A nanobody against a DUF4166 domain protein from Aliamphritea: mutations at the interface

The nanobody covered a patch built mainly from one helix of the target and the loop that follows it, with strand and loop residues along the edges. The patch was mixed: greasy and aromatic side chains lay beside a histidine, several positive charges and one acidic residue. The target was a DUF4166 domain-containing protein from Aliamphritea, and the binder was a single-domain antibody of 122 residues. All structures and binding effects described here were computed; none were measured.

Target sequence: MNTDNSQPVFSHIFAEQWPQLPAVMHKHYLNRPYSNDHTRVTGTINVWCARPLKLIAGLLWRLKGIPPHSETHVPITVDFYSSAHNNHFRFERTFRFKNRPQYRFVSAMEPIKDNLMIERMSGHIGWLLRYSWENRKVKLKHHGYAVCLGKLRIPLPVTWLIGKGYAEEWALDENRFAMCMHISHPWWGKLYQYEGEFMISQLPDTAGIKGSVNL
Starting nanobody sequence: QVQLVESGGGSVQPGGSLRLSCVVSGYTSSILAMGWFRQVPGKGLEWVSGILTSIGLTYYADSVKGRFTISQDNAKNTVYLQMNSLKPEDTAMYYCAANSIGSLASSDFDYWGKGTQVTVSS

In silico complex, binder last:
């Protein structure tokens, strides 16, 4: 039951931890459900991609997947678009690689229950992840994969094949945060990584947003 | 340095209202969250309300929700706590607190006022 669309989607994901986040994380996660909210962060990242992923680079490019390219000091823009019709987000990462056309990596994010989210790229396979606030970091922890068929979310035991994702973010100041992300394969080790710093460059209109929590 | 000065406390009958003020001086641009705490003698601090000053989000303890309202006036560097429908159990020393992190976790508050007494009795 949608009882309060004036609250950020992530206030429910972080629950009692939401008010404990630092300012930049409140800004980063400010998008409301059922809205036209748009949050933008910009920054510079270092991207590293292991040789096995480079060997299938053409396929990853055709599937609009994670960019199979290594480069340092890559300008990046990340846009979070809410939807007026649901509590999902469109999550767009624009990588501005040197001497290449800019690459747009688009995914959809959907709350499932509690702190569990699913991020779905093109196709029907989604990455299940849990959000938490631990040791002064936002942590995104792997919770498996699922096939997304309409409203059905069917567990898909392919972590051994695709690897295990992880990300963490931490505040630098009121408008900047750092993050790192990696995908690790149980046999081949780390396959993909990016890390860098971001700045909040656009926030949604916060008029009328009110929270209520027990601390 | 940042200094917090509370005012507006006093005695009131049950059902009455009081408005507390917290004036911030010093490096006020570094303050990203402010809150109100209260303490009954012999008990620990209880969080009452908080505000994320840069984005205007407000939060309340369940015991005061619907009765108390936190607000800010950035031109005056002041945060207010409007307390309505006061009950005898609201009697306490009320403290204003602030921090530069922007978190409402009680352990993250670095700056504290000296407090203002609120007494609700017939």

Residues are numbered sequentially along each chain as shown, not by an antibody numbering scheme. On the target, the helix supplied Trp18, Pro19, Gln20, Ala23, His26 and Lys27, with Leu21, Pro22 and Leu30 in loops. Arg136, Glu174 and the stretch from Ile209 to Ser212 lay around them. In the starting design, CDR2 of the nanobody reached the helix and the 209–212 stretch, CDR3 ran along Pro19 to Ala23, and binder Asp108 formed a salt bridge with target Arg136.

1. The first mutation was Ile101Tyr, in CDR3. Ile101 lay against target Pro22, and its backbone hydrogen-bonded with the backbone of Ala23. The mutant was predicted to strengthen binding, and it became the best design so far. Tyr101 kept both contacts and added one with Arg136. The larger side chain probably helped by reaching that extra residue.

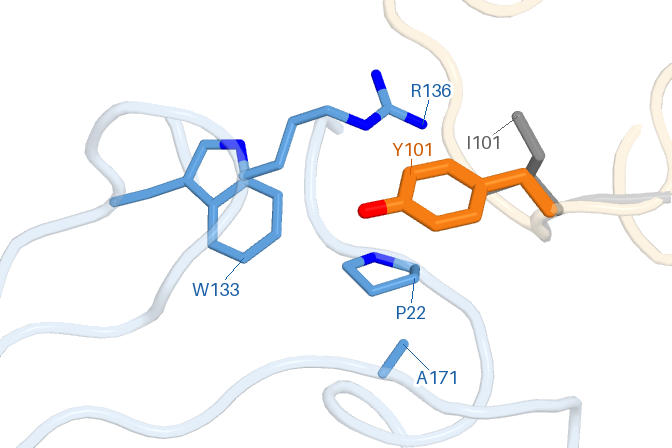
Ile101Tyr on the binder, with the old side chain in gray, the new one in orange, and target Pro22, Trp133, Arg136 and Ala171 in blue. These views use one predicted model apiece and draw its polar contacts as dashes; a bond that most other predictions lack is treated as absent in the text.

2. Next came Leu32Ile, in CDR1. Leu32 touched target Ala23 and Glu174. The mutation was predicted to destabilize the complex severely, so the best design so far was unchanged. Ile32 kept Glu174 but lost Ala23. Elsewhere, binder Ile55 lost His26 and Leu30, and Tyr59 lost Pro19, while Ser54 gained a hydrogen bond to Glu174. Since leucine and isoleucine are equally greasy, the difference in shape may have mattered.

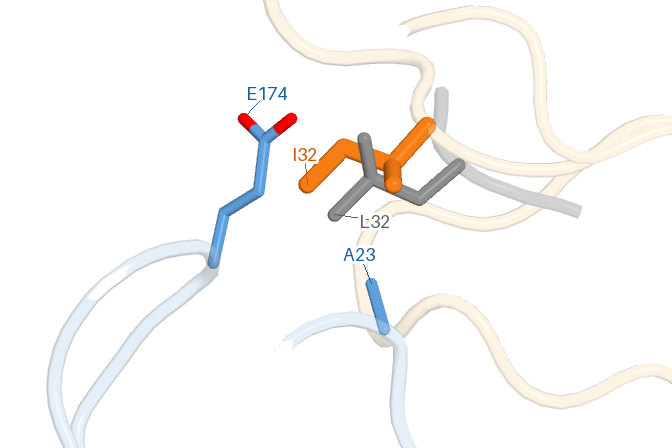
Leu32Ile on the binder, with target Ala23 and Glu174.

3. Ile55Gln changed a CDR2 residue that rested on target His26, Lys27 and Leu30. Computed binding went down sharply, and the mutation was not kept. The model gave no reliable placement for this mutant, so its new contacts are unknown. One plausible reason is that a polar amide replaced a greasy side chain in a partly greasy spot.

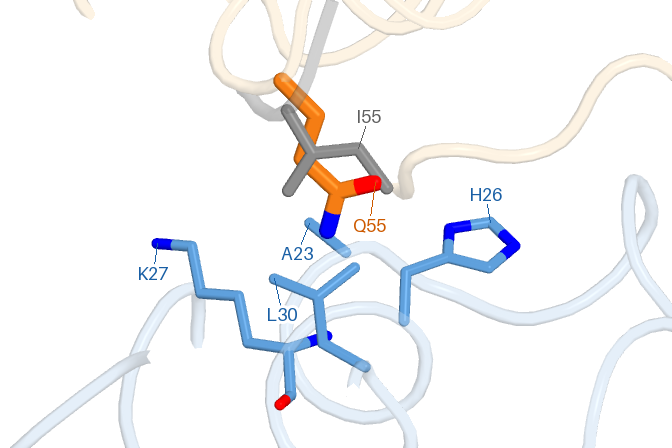
Ile55Gln laid onto the pose of the earlier design, with target Ala23, His26, Lys27 and Leu30.

4. Thr58Leu was also in CDR2, where the backbone of Thr58 hydrogen-bonded with the backbone of target Gly211. Predicted binding was essentially unchanged, and the best design so far stayed in place. Leu58 only grazed Gly211 and Ser212, and the backbone hydrogen bond was no longer seen. The contacts alone do not explain why that loss cost so little.

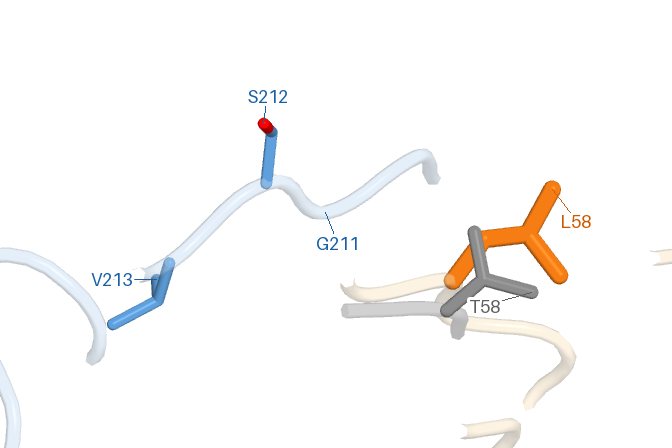
Thr58Leu on the binder, with target Gly211, Ser212 and Val213.

5. This mutant combined Ser54Phe in CDR2 with Asp108Glu in CDR3. Ser54 made only light contact with target Ala23 and Lys27, while Asp108 held the salt bridge with Arg136. The pair was expected to enhance affinity, and the mutant became the best design so far. Phe54 now covered Ala23, His26 and Lys27, and Glu108 kept the salt bridge. Ile55 lost its firm contacts with His26 and Leu30, and Thr58 lost its hydrogen bond with Gly211. The larger aromatic surface of Phe54 is a likely contributor, but the two mutations were not separated.

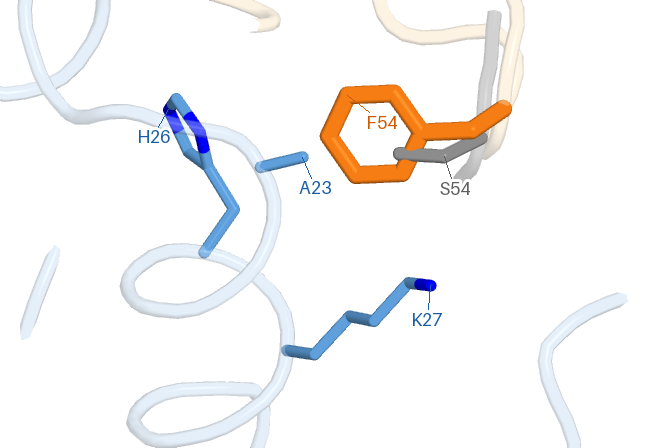
Ser54Phe on the binder, with target Ala23, His26 and Lys27.

6. Leu52Arg replaced a CDR2 leucine that sat against target His26. The mutation was predicted to weaken binding greatly, and it was dropped. No dependable pose was obtained, so the new contacts cannot be described. A long, positively charged side chain was probably a poor substitute for a compact greasy one here.

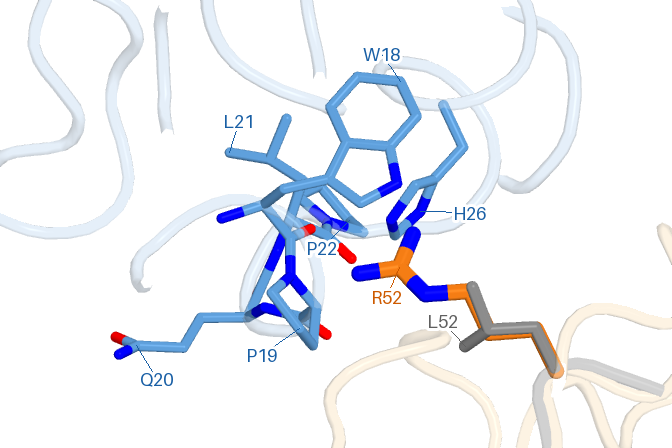
Leu52Arg laid onto the pose of the earlier design, with target Trp18, Pro19, Gln20, Leu21, Pro22 and His26.

7. Ile55Glu was combined with Glu108Asp. By this stage Ile55 made only slight contact with target His26 and Leu30, and Glu108 bridged to Arg136. Together the mutations were predicted to destabilize the complex, and neither was carried forward. Glu55 hydrogen-bonded to His26 and also touched Ile209, and Asp108 preserved the salt bridge. However, Phe54 moved off Ala23 and His26 onto Leu30, Leu203 and Thr206, and Tyr59 lost its hydrogen bond to Trp18. The new polar contact may not have made up for these changes, though the pair leaves the cause open.

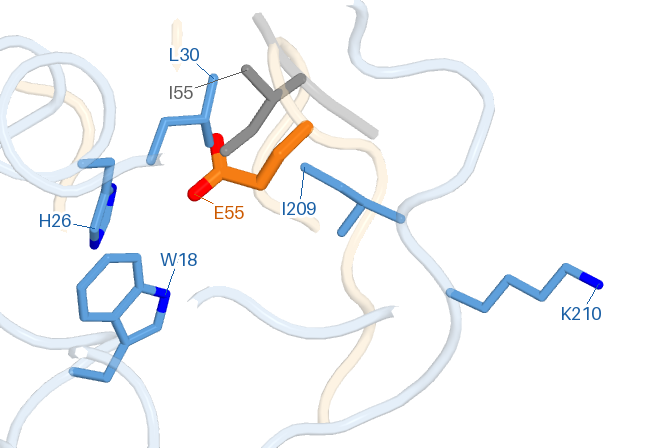
Ile55Glu on the binder, with target Trp18, His26, Leu30, Ile209 and Lys210.

8. Tyr101Trp tested another aromatic residue in CDR3. Tyr101 touched target Pro22 and Arg136 and shared a backbone hydrogen bond with Ala23. Predicted binding was far weaker, and Tyr101 was retained. Trp101 kept Pro22 and the backbone bond but exchanged Arg136 for Ala171, while Ile55 gained contact with Leu30. The bulkier ring system probably did not fit the space that tyrosine had filled.

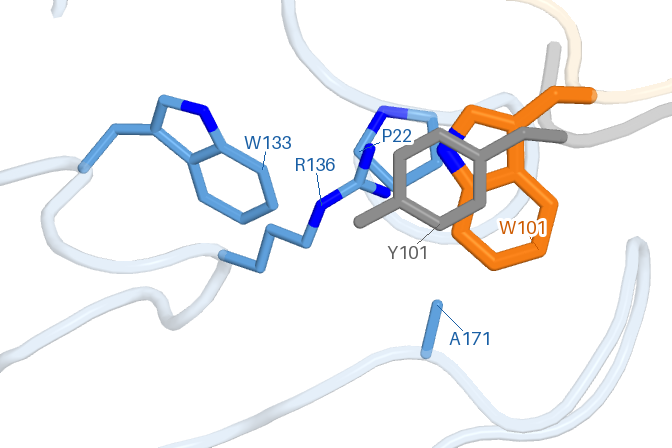
Tyr101Trp on the binder, with target Pro22, Trp133, Arg136 and Ala171.

9. Tyr101Leu put a smaller, greasy side chain at the same position, again in place of contacts with target Pro22, Arg136 and the backbone of Ala23. A large loss of affinity was expected, and the best design so far remained the reference. Leu101 held on to Pro22 and the backbone hydrogen bond but not Arg136. The smaller side chain, without an aromatic ring, likely covered too little of the target.

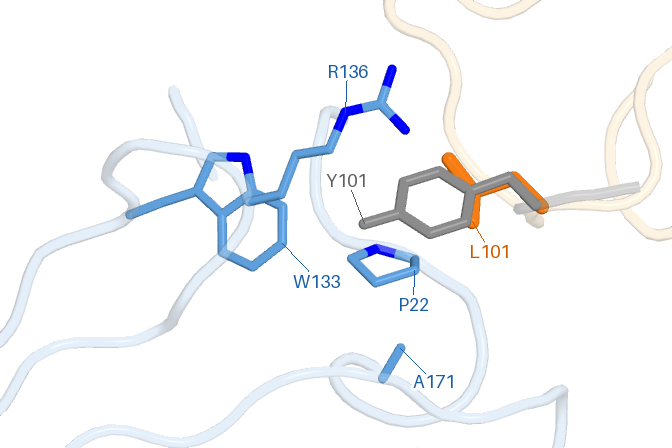
Tyr101Leu on the binder, with target Pro22, Trp133, Arg136 and Ala171.

10. Thr58Ser was a small change in CDR2. In the best design so far, Thr58 had no lasting contact with the target. Computed binding stayed about level, and Thr58 was kept. The backbone of Ser58 formed a hydrogen bond with the backbone of target Ser212. Serine and threonine are both small and polar, which fits the lack of a clear effect.

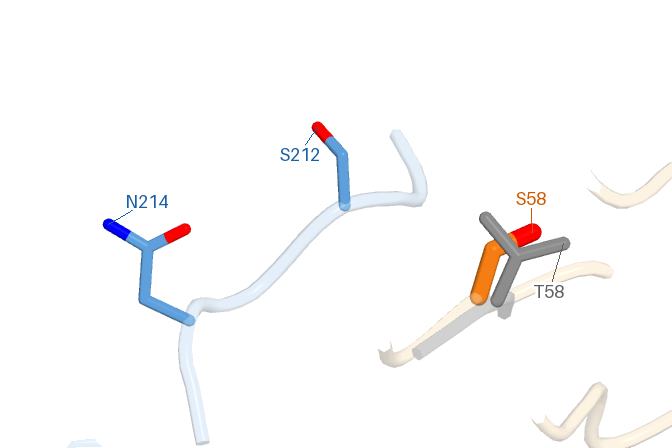
Thr58Ser on the binder, with target Ser212 and Asn214.

11. Tyr101Gly removed the side chain that met target Pro22 and Arg136, leaving only the backbone to pair with Ala23. The mutant was predicted to destabilize the complex severely and was set aside. The backbone hydrogen bond survived, and Ile55 gained contact with Leu30, but both side-chain contacts were gone. It seems that the backbone bond could not stand in for the missing side chain.

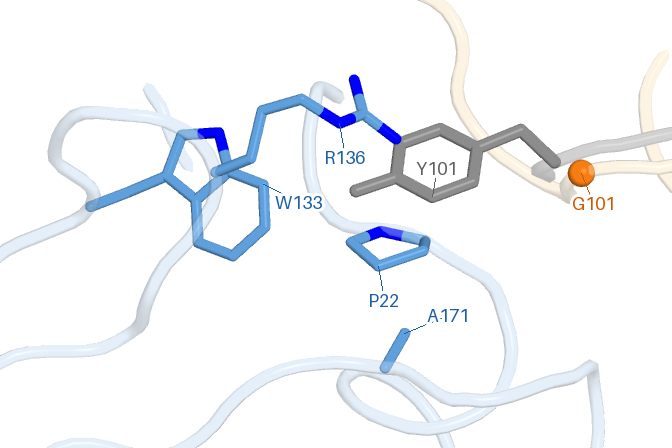
Tyr101Gly on the binder, with target Pro22, Trp133, Arg136 and Ala171.

12. Tyr59Ser changed a CDR2 tyrosine that hydrogen-bonded to target Trp18 and lay against Trp18 and Pro19. Computed binding fell by a large margin, so Tyr59 stayed. Ser59 only brushed Val213. In CDR3, Tyr101 lost Arg136 and Ser103 lost its packing with Gln20. Serine was probably too small to replace the broad aromatic surface.

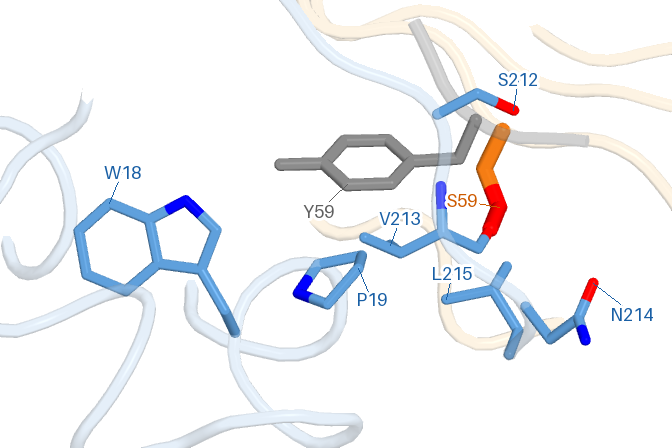
Tyr59Ser on the binder, with target Trp18, Pro19, Ser212, Val213, Asn214 and Leu215.

13. Ile55Asp and Tyr101Ile were made together. Ile55 had light contact with target His26 and Leu30; Tyr101 held Pro22, Arg136 and the backbone of Ala23. The combination was expected to reduce affinity strongly, and neither mutation was adopted. The model could not place the mutant with confidence. Loss of the tyrosine ring and a new negative charge at position 55 are both possible causes, and this mutant cannot separate them.

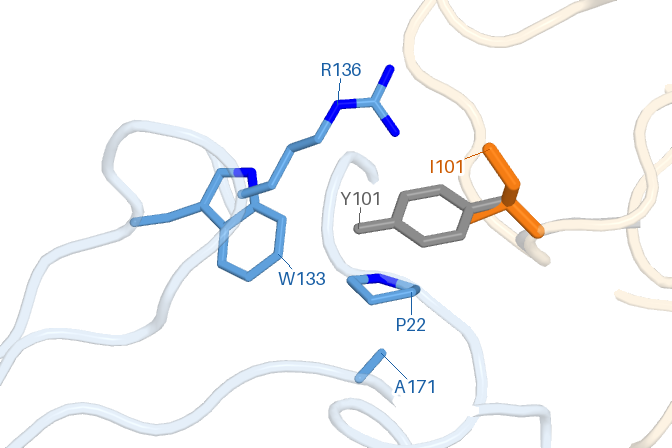
Tyr101Ile on the binder, with target Pro22, Trp133, Arg136 and Ala171.

14. Leu57Phe was in CDR2, where Leu57 only skimmed target Trp18, Ile209 and Lys210. The mutation was predicted to stabilize the complex, and the mutant became the best design so far. Phe57 settled against Leu30, Ile209, Lys210 and Gly211. The side chain of Tyr59 also gained a hydrogen bond to the backbone of Gly211 and contact with Ser212. The wider aromatic side chain likely covered more of this loop.

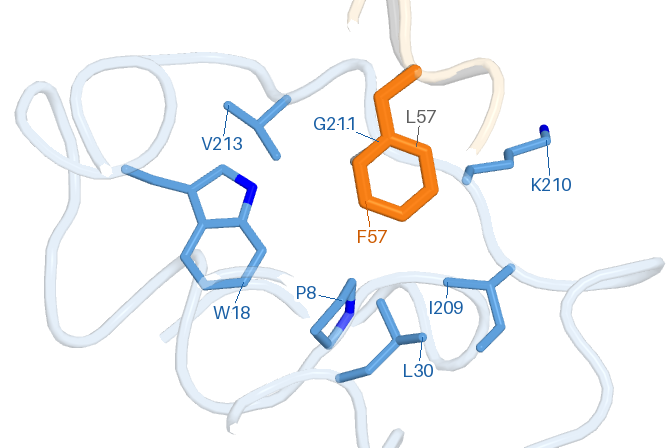
Leu57Phe on the binder, with target Pro8, Trp18, Leu30, Ile209, Lys210, Gly211 and Val213.

15. Tyr101Phe was paired with Gly102Ser. Tyr101 contacted target Pro22, Arg136 and the backbone of Ala23, while Gly102 ran close to Leu21, Pro22, Ala23 and His26. Predicted binding was much weaker, and both original residues were kept. No trustworthy pose emerged. The lost tyrosine hydroxyl or the added bulk at position 102 could be responsible, and the pair does not say which.

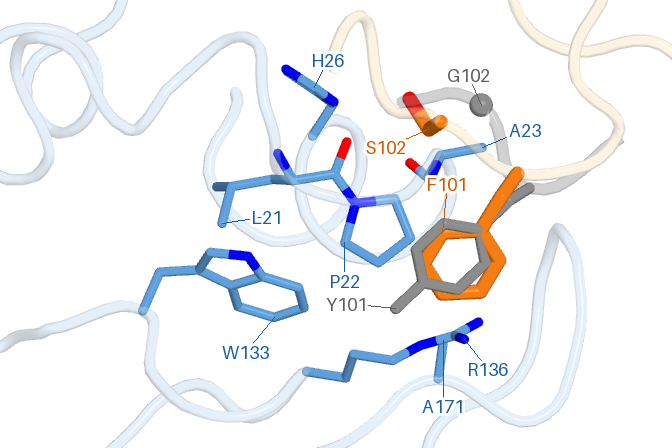
Tyr101Phe and Gly102Ser laid onto the pose of the earlier design, with target Leu21, Pro22, Ala23, His26, Trp133, Arg136 and Ala171.

16. Leu104Gly changed a CDR3 leucine that lay against target Pro19 and paired with it through a backbone hydrogen bond. The mutation was predicted to weaken binding drastically, and it was rejected. The mutant's pose was too uncertain to read contacts from. Glycine has no side chain to cover Pro19, which probably accounts for part of the loss.

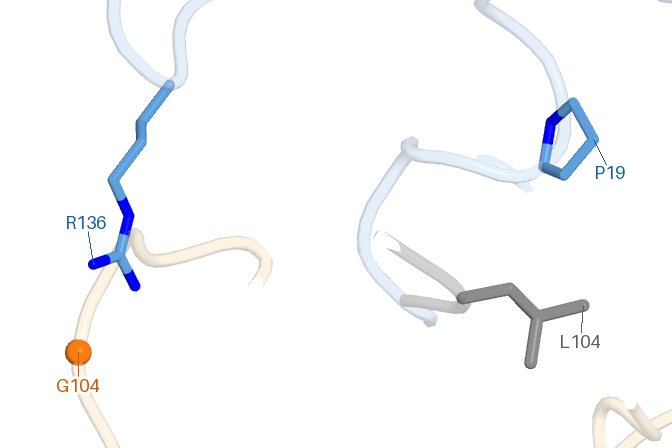
Leu104Gly laid onto the pose of the earlier design, with target Pro19 and Arg136.

17. Gly102Ile placed a branched side chain where Gly102 had passed lightly by target Leu21, Pro22, Ala23 and His26. The complex was predicted to be strongly destabilized, and Gly102 was retained. Again, the model offered no confident arrangement. The likely reason is size: there may be little room for a side chain so close to the target.

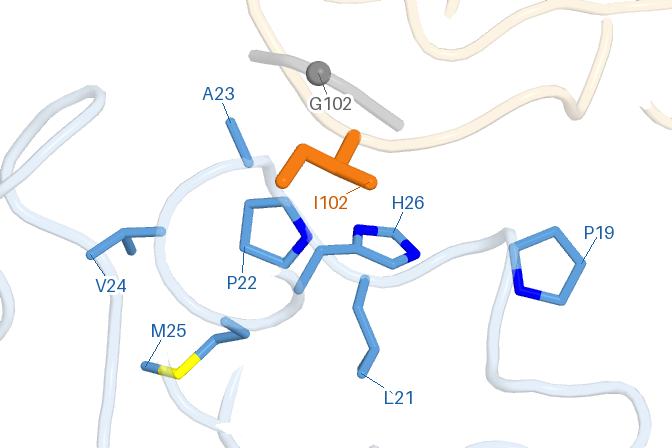
Gly102Ile laid onto the pose of the earlier design, with target Pro19, Leu21, Pro22, Ala23, Val24, Met25 and His26.

The best design overall was the mutant from paragraph 14. It carried Ser54Phe, Leu57Phe, Ile101Tyr and Asp108Glu, and its predicted binding was far stronger than that of the starting design.

Final nanobody sequence: QVQLVESGGGSVQPGGSLRLSCVVSGYTSSILAMGWFRQVPGKGLEWVSGILTFIGFTYYADSVKGRFTISQDNAKNTVYLQMNSLKPEDTAMYYCAANSYGSLASSEFDYWGKGTQVTVSS

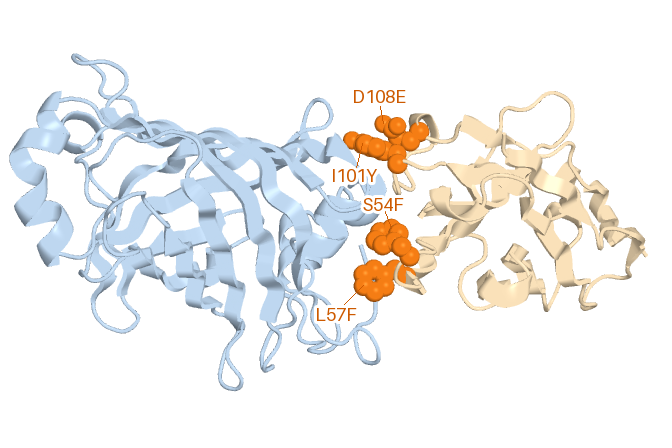
The whole final complex, with the target in pale blue, the binder in pale orange and the side chains that differ from the start as orange spheres.

What this target wants from a binder

In CDR2, the predictions favor broad aromatic side chains. Tyr59 covered Trp18 and Pro19, and serine could not replace it. Phe57 suited the Ile209–Gly211 stretch better than leucine. Phe54 covered Ala23, His26 and Lys27, but its benefit was never separated from that of Asp108Glu. Leu52 is best left greasy, since arginine was predicted to do badly there. Position 55 also appears to prefer isoleucine: glutamine failed alone, while the acidic residues were tested only alongside other mutations. Position 58 tolerated both leucine and serine.

In CDR3, Tyr101 was favored for meeting Pro22 and Arg136 together. Isoleucine was weaker in the starting design, and tryptophan, leucine and glycine were much weaker; phenylalanine was tried only with Gly102Ser. Gly102 should stay small, and Leu104 should keep its side chain over Pro19. An acidic residue at position 108 can pair with Arg136, and both aspartate and glutamate did so, though neither was ranked on its own. In CDR1, Leu32 should stay, as even isoleucine was predicted to be costly.

The main things to avoid are charge at position 52, added bulk at position 102, and loss of the side chains at positions 59, 101 and 104.